The target was a DUF211 domain-containing protein from Thermoproteaceae. Its binding site comprised an exposed β-strand edge, a neighboring helix and the surrounding loops.

Target sequence: MVGLRRVVLDVDVPSSISTVELADKLGRVSGVKAVNITVTDTDVEVLGLVIVIEGDNIDYNGVKGVIEDLGGAIRSVDQVIVGEYILEINPQLLKEK

Starting minibinder, 84 residues: SEFEEELAEEVERLLEKLEVEVDPDDKEERDEFYEGLIDGPEKIYKAFKEQGLPVTITLRMKFDEKKNKMTIRAYIQIFERKKQ

The two are predicted to dock like this:
């Protein structure tokens, strides 16, 4: 369908889940070639994650499904890249409040 | 390629800055909103591609919890291919 190349997600999961298992399952979603999970917040019951997913024609609904099947929730989508190539944006264009 | 770098540099720019009200407690509204954020760039990509202009569209989003508003910045990079 479309060239979804990267999505950056802010995700909450139960603190009991394995981030290695989450990364493995996300990597199996159609179009996904790389998964990076960074823990940004810890709580007794909830683990806050930033998940960077890169690939070619990523199945976003598949990504969402994996996260929800493990008891997680997508809190926000922080970045979406669609197109021919992934290019870094000029940092000066990103310096906004 | 040096050629591609020069073209990408010339066409990078901020297309649009939007503020949108998003209720963080309404999962259904939130999910629909984020699906739209993926669908929009897909439509723009297809339109440019049909005109022979390969592009990359980047959205960056920041959520302001105090205002329940999301700021969306949309950037486009346009690549000119050599015509044969």
């Amino acid at each position: 369908m479309v060239g979804l190349r990267r999505v950056v997600l802010d995700v909450d999961v139960p603190s009991s889940i394995s981030t290695v298992e989450l990364a493995d399952k996300l990597g199996r979603v159609s179009g996904v070639k790389a998964v990076n999970i960074t823990v940004t917040d810890t709580d007794v019951e909830v683990l806050g994650l930033v998940i960077v997913i890169e690939g070619d024609n990523i199945d976003y609904n598949g990504v969402k499904g994996v996260i929800e099947d493990l008891g997680g929730a997508i809190r926000s989508v922080d970045q979406v890249i669609v197109g021919e190539y992934i290019l870094e944006i000029n940092p000066q264009l990103l310096k906004e409040k | 390629s040096e050629f591609e770098e020069e073209l990408a540099e010339e066409v990078e720019r901020l297309l649009e800055k939007l503020e949108v009200e998003v209720d963080p407690d309404d999962k259904e509204e939130r999910d629909e909103f984020y699906e739209g954020l993926i669908d929009g760039p897909e439509k723009i990509y297809k339109a440019f591609k049909e005109q022979g202009l390969p592009v990359t569209i980047t959205l960056r989003m920041k959520f302001d919890e105090k205002k329940n508003k999301m700021t969306i910045r949309a950037y486009i990079q346009i690549f000119e291919r050599k015509k044969q």

Nothing was tested at the bench, so all structures and binding outcomes here were computed predictions.

Initially, the binder's first strand paired with the target's D78–E84 stretch, its second helix lay alongside, and its second strand met the target's tail. Each variant was built on the best design so far, called the baseline. Mutations always refer to the binder.

## Variant 1: R30Q/Y45H

For R30Q/Y45H, predicted affinity declined. On the binder's second helix, R30 had only grazed the target, whereas Y45 had rested against target V2, V82 and G83 and hydrogen-bonded to E84. Losing tyrosine was a plausible cause, but the variant could not be placed reliably enough to tell.

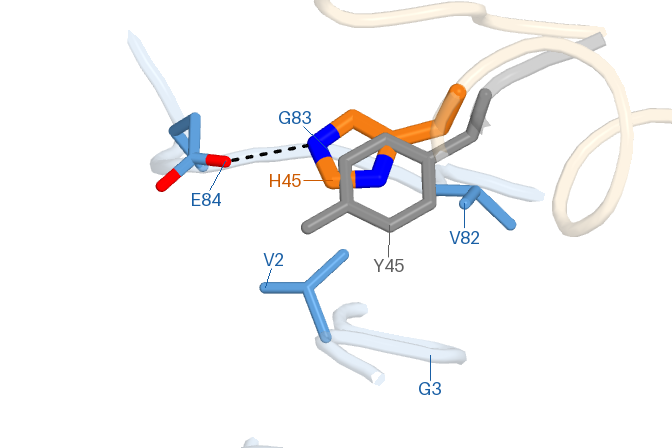
Y45H is shown near target V2, V82 and E84, with the old side chain gray, the new one orange and target residues blue. Throughout, dashed lines are the polar contacts of just the one model drawn; the text follows the consensus of the predictions, so the two can differ.

## Variant 2: D31G/T56M

Put simply, D31G/T56M was predicted to make the binder stick far less tightly. Helical D31 had formed a salt bridge with target K64, and first-strand T56 had hydrogen-bonded to the backbone of target Y85. Glycine cannot make that bridge and tends to loosen helices, although no dependable model of the complex emerged to support this explanation.

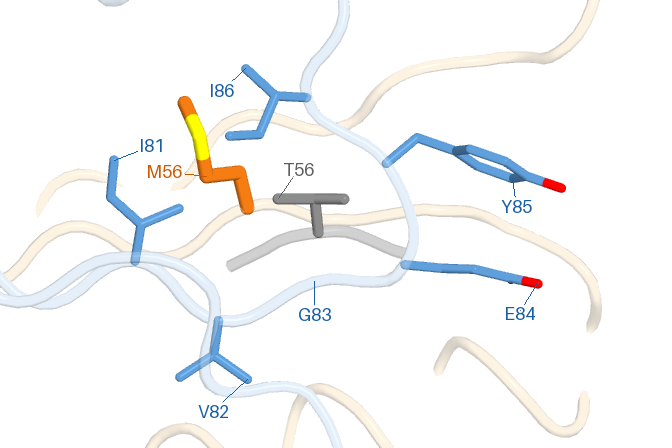
T56M is shown beside target residues I81 through I86.

## Variant 3: E42V/M61P

In silico, E42V/M61P improved affinity greatly and became the baseline. Helix position 42 still touched target V82, now with a nonpolar side chain that probably suited it better. In the first strand, proline stayed against target V77 and D78 but lost methionine's Q79 contact and backbone hydrogen bond to D78. Binder L37 also gained contact with target V80. Neither mutation was tried alone, so neither could claim the gain.

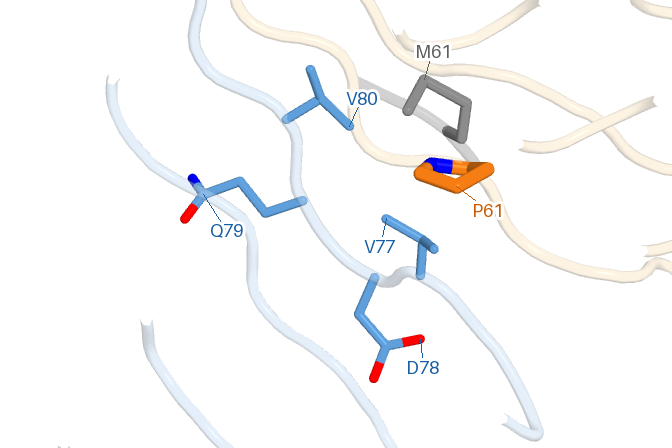
M61P is shown with target V77, D78, Q79 and V80.

## Variant 4: A74G/Y75R/K83L

With A74G/Y75R/K83L applied, modelled binding was sharply reduced. In the second strand, glycine lost alanine's contact with target L94, and arginine exchanged tyrosine's contact with target L93 for a salt bridge to E96. Binder loop position 83 had no lasting contact either way. The new charge pair apparently could not offset lost nonpolar contact or a more flexible strand.

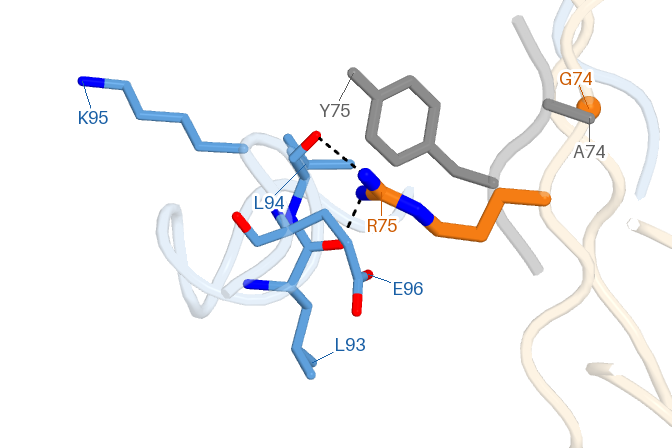
Y75R and A74G are shown near target L93 through E96, with the old binder overlaid on the new pose.

## Variant 5: R30V/A74N

Relative to the baseline, R30V/A74N gave a much poorer predicted binder. Valine lost R30's light touch on target I74 and R75, while asparagine lost A74's contact with target L94. The backbone hydrogen bond from binder V55 to target E84 also disappeared. A second setback involving position 74 suggested that alanine mattered there, without isolating it.

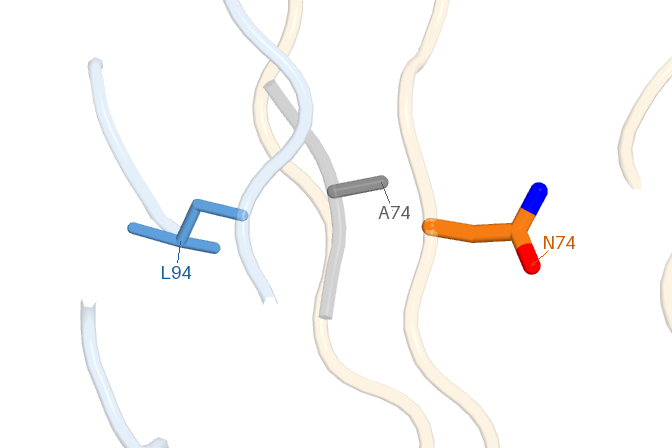
A74N is shown with target L94.

## Variant 6: E4R/T56D

In terms of computed binding, E4R/T56D was a large step backward. First-helix position 4 lost a faint contact with target Q92. D56 engaged target G83 and the E84 backbone, which threonine had merely brushed, but binder V55 lost its backbone bond to E84. Placing a negative charge beside that glutamate may have cost more than the new contacts returned.

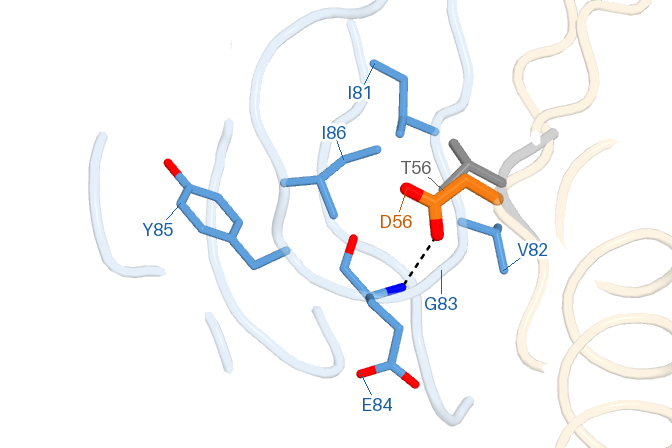
T56D is shown alongside target I81 through I86.

## Variant 7: I38L/Q77D

For I38L/Q77D, predicted affinity fell steeply. Helical I38 had nestled against target L4, Y60 and V80, and leucine no longer reached L4. Second-strand Q77 had skimmed target L87 and I89, while aspartate skimmed only L87. Either a poorer fit from leucine's different branching or a charge beside nonpolar residues could have been responsible.

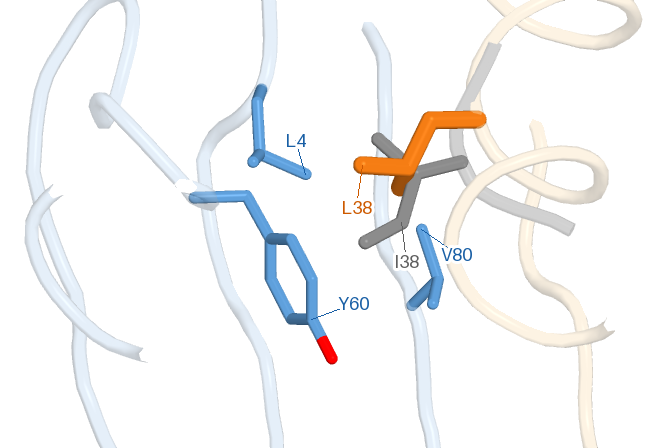
I38L is shown with target L4, Y60 and V80.

## Variant 8: E12Y/T58F/I76Y

E12Y/T58F/I76Y was predicted to stick about as tightly as before, and was not kept. First-strand F58 touched target Q79 and I81, as threonine had. First-helix position 12 lost contact with target L94, and second-strand position 76 lost its packing and backbone bond with target Q92. These particular contacts with the tail therefore seemed dispensable.

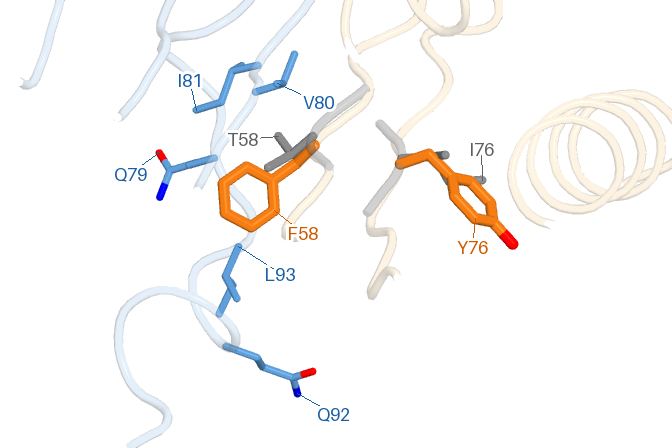
T58F and I76Y are shown with target Q79, I81 and Q92.

## Variant 9: Y34N/Y45R/V55P

In silico, the affinity of Y34N/Y45R/V55P declined relative to the baseline. On the helix, the smaller N34 kept target V77 but lost S76, while R45 formed a salt bridge with target E84 but no longer lay against it or G3. First-strand P55 lost valine's backbone bond to target E84. Less aromatic packing and weaker strand pairing were both plausible costs.

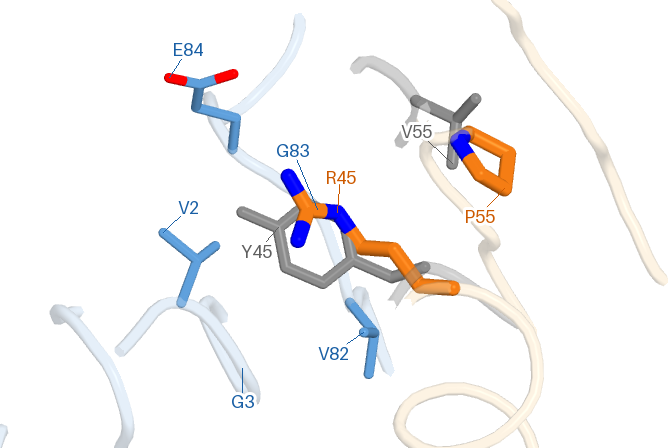
Y45R and V55P are shown near target V2, G3 and V82 through E84.

## Variant 10: K49R/T58V/F79D

With K49R/T58V/F79D applied, predicted binding was enhanced, and this became the baseline. Helical R49 retained lysine's salt bridge with target E84 and also lay against that residue, perhaps helped by arginine's broad, flat tip. V58, a good strand former, kept the nonpolar target I81 while releasing Q79. Loop residue D79 gave up most of phenylalanine's contact with target Y85 and L87, so the contacts explained the joint gain only partly.

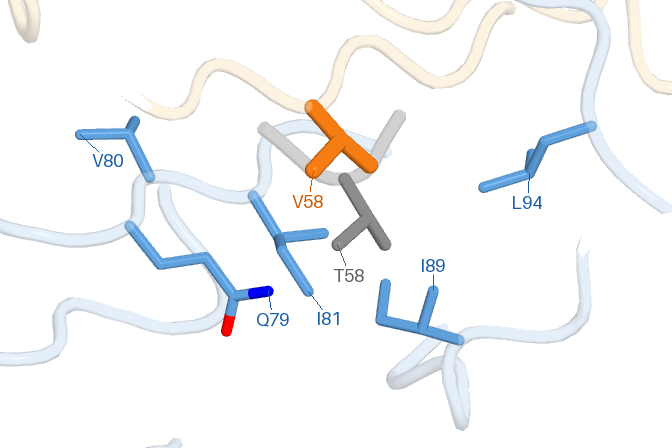
T58V is shown with target Q79, V80, I81, I89 and L94.

## Variant 11: K27R/R60M

Relative to the baseline, K27R/R60M gave a roughly equivalent predicted binder and was not carried forward. Helical R27 preserved the salt bridge with target E68 and no longer sat close to the positive K64, although binder D31 lost its packing there. First-strand M60 touched target Q79 as arginine had, suggesting that this contact needed no charge.

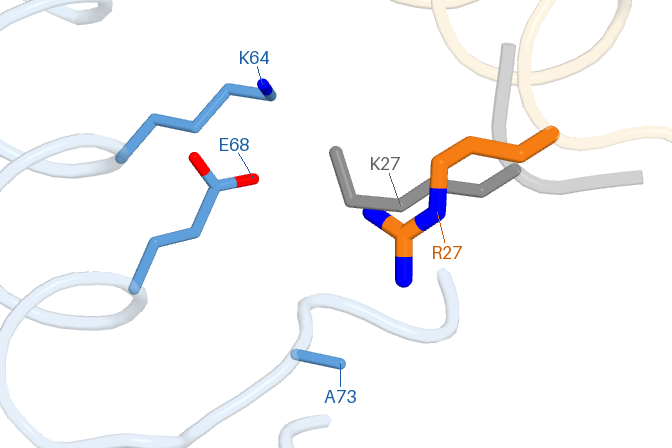
K27R is shown near target K64, E68 and A73.

## Variant 12: E4R/R49Q/R73Y

In terms of modelled binding, E4R/R49Q/R73Y was a major setback. Position 4 had no stable contact before or after. Glutamine removed R49's salt bridge to target E84, and tyrosine removed second-strand R73's bridge to target E96. Leaving these acids unpaired was a likely cost, though E4R had now appeared in two poor variants and could not be cleared.

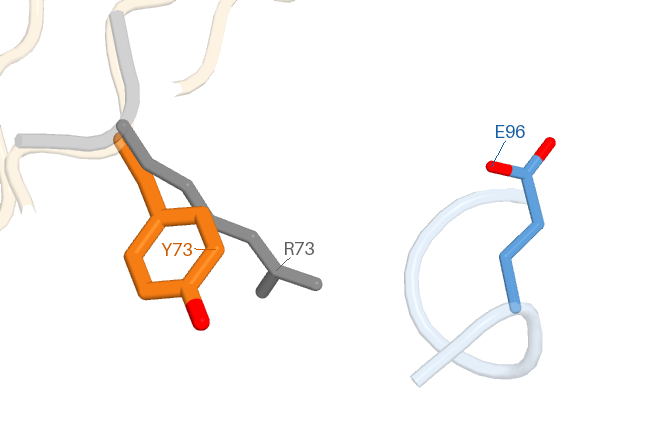
R73Y is shown with target E96.

## Variant 13: I57L/L59V

For I57L/L59V, computed affinity declined. Both first-strand positions kept their backbone hydrogen bonds, to target V82 and V80 respectively. However, binder P41 lost contact with target V82, and binder P54 with target E84. Even these conservative swaps may have changed how the neighboring helix and loop sat.

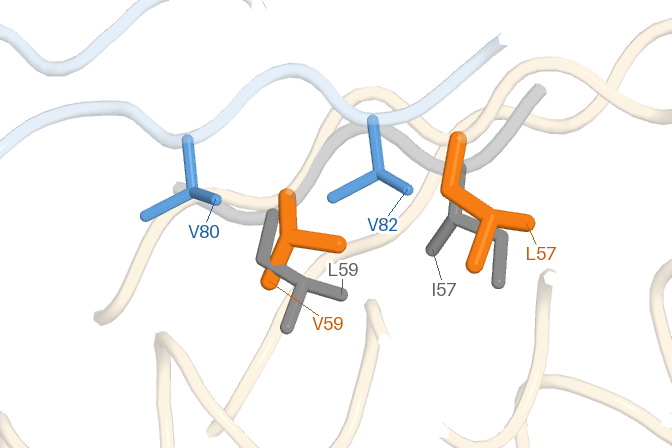
L59V and I57L are shown with target V80 and V82.

## Variant 14: E35L/D79K

E35L/D79K was expected to make the binder stick much less tightly. Helix position 35, previously without a lasting contact, now brushed target Y60 and N61. Lysine lost D79's light touch on target Y85, and the bridge between binder R73 and target E96 vanished. These modest changes did not clearly explain so large a drop.

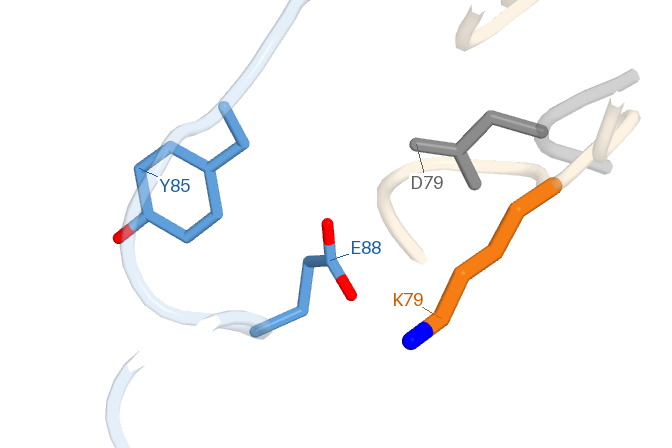
D79K is shown near target Y85 and E88.

## Variant 15: D31N/Y45W/A74D

In silico, the affinity of D31N/Y45W/A74D fell far below the baseline. Neutral N31 lost the salt bridge to target K64, which paired with binder E35 instead. Tryptophan covered much of tyrosine's patch but lost target E84, hydrogen bond included. D74 lost alanine's slight contact with target K95. The missing polar interactions probably mattered, although a disturbed second strand was also possible.

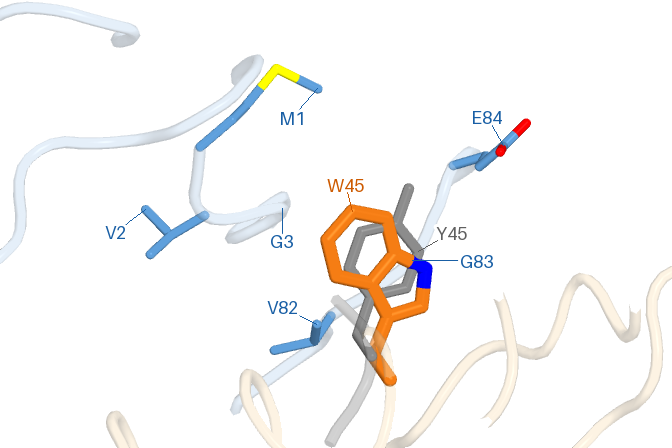
Y45W is shown with target M1 through G3 and V82 through E84.

## Variant 16: D31I/A74K

With D31I/A74K applied, predicted binding was reduced. Isoleucine only grazed target K64, and lysine lost A74's faint touch on target K95. The binder shifted, separating its K27 from target E68 and its I38 from target V80. Binder E35 again took over the bridge to K64, apparently an incomplete substitute for D31.

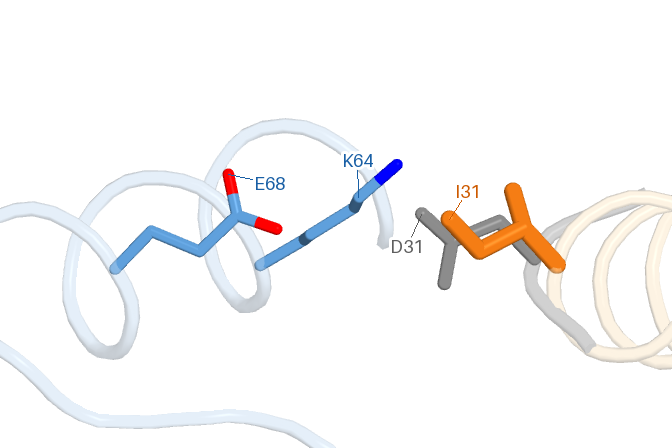
D31I is shown near target K64 and E68.

## Variant 17: T56L/I76E

In terms of predicted binding, T56L/I76E was neither a gain nor a loss, and the baseline stood. Leucine maintained threonine's contact with target L87, a suitably nonpolar partner, while glutamate lost I76's marginal contact with target L94. The bridge from binder R73 to target E96 also broke, suggesting it was not essential.

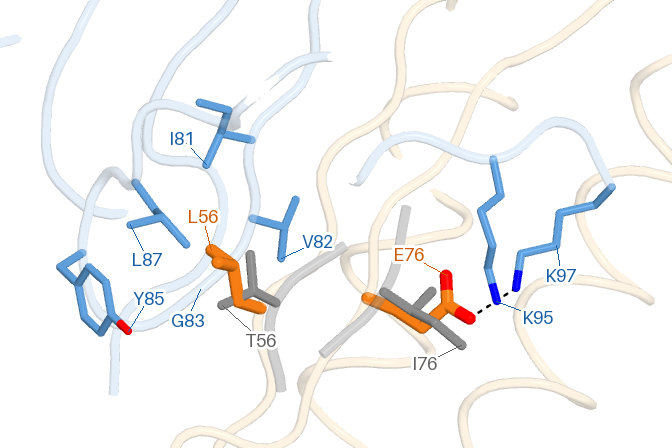
T56L and I76E are shown with target residues including Y85, L87, K95 and K97.

## The resulting design

The best design combined variants 3 and 10, giving E42V/K49R/T58V/M61P/F79D. It was predicted to bind far better than the start, with a confidently modelled interface.

Final sequence: SEFEEELAEEVERLLEKLEVEVDPDDKEERDEFYEGLIDGPVKIYKAFREQGLPVTIVLRPKFDEKKNKMTIRAYIQIDERKKQ

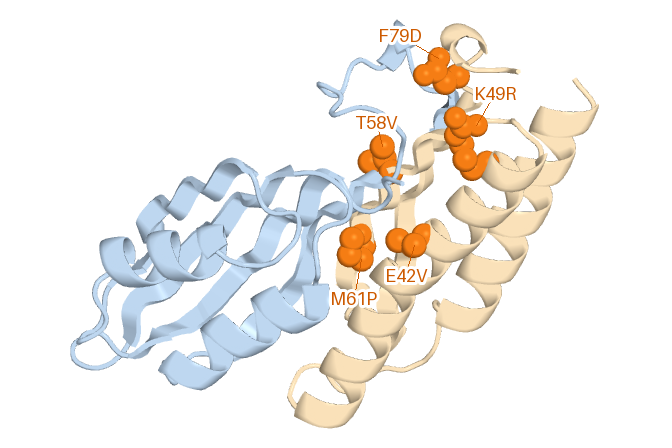
The final complex is shown with the target pale blue, the binder pale orange and side chains that differ from the start as orange spheres.

The predictions favored a binder that paired its strand with target V80 and V82 through L59 and I57, then covered the adjacent, largely nonpolar surface with helical Y34, L37, I38, P41 and V42. Valine at binder position 58 and proline at 61 accompanied gains. Around this core, they favored tyrosine at 45 for both packing and hydrogen bonding to target E84, a positive residue at 49 for the same glutamate, aspartate at 31 facing target K64, and lysine or arginine at 27 facing target E68. Binder positions 58, 60 and 76 appeared tolerant.

The predictions disfavored variants that reshaped the binder's I38, I57 or L59, replaced its D31, Y45 or A74, neutralized position 49, or placed aspartate at 56 or 77, arginine at 4 or lysine at 79. Because mutations always came in groups, each single-position preference remained an inference.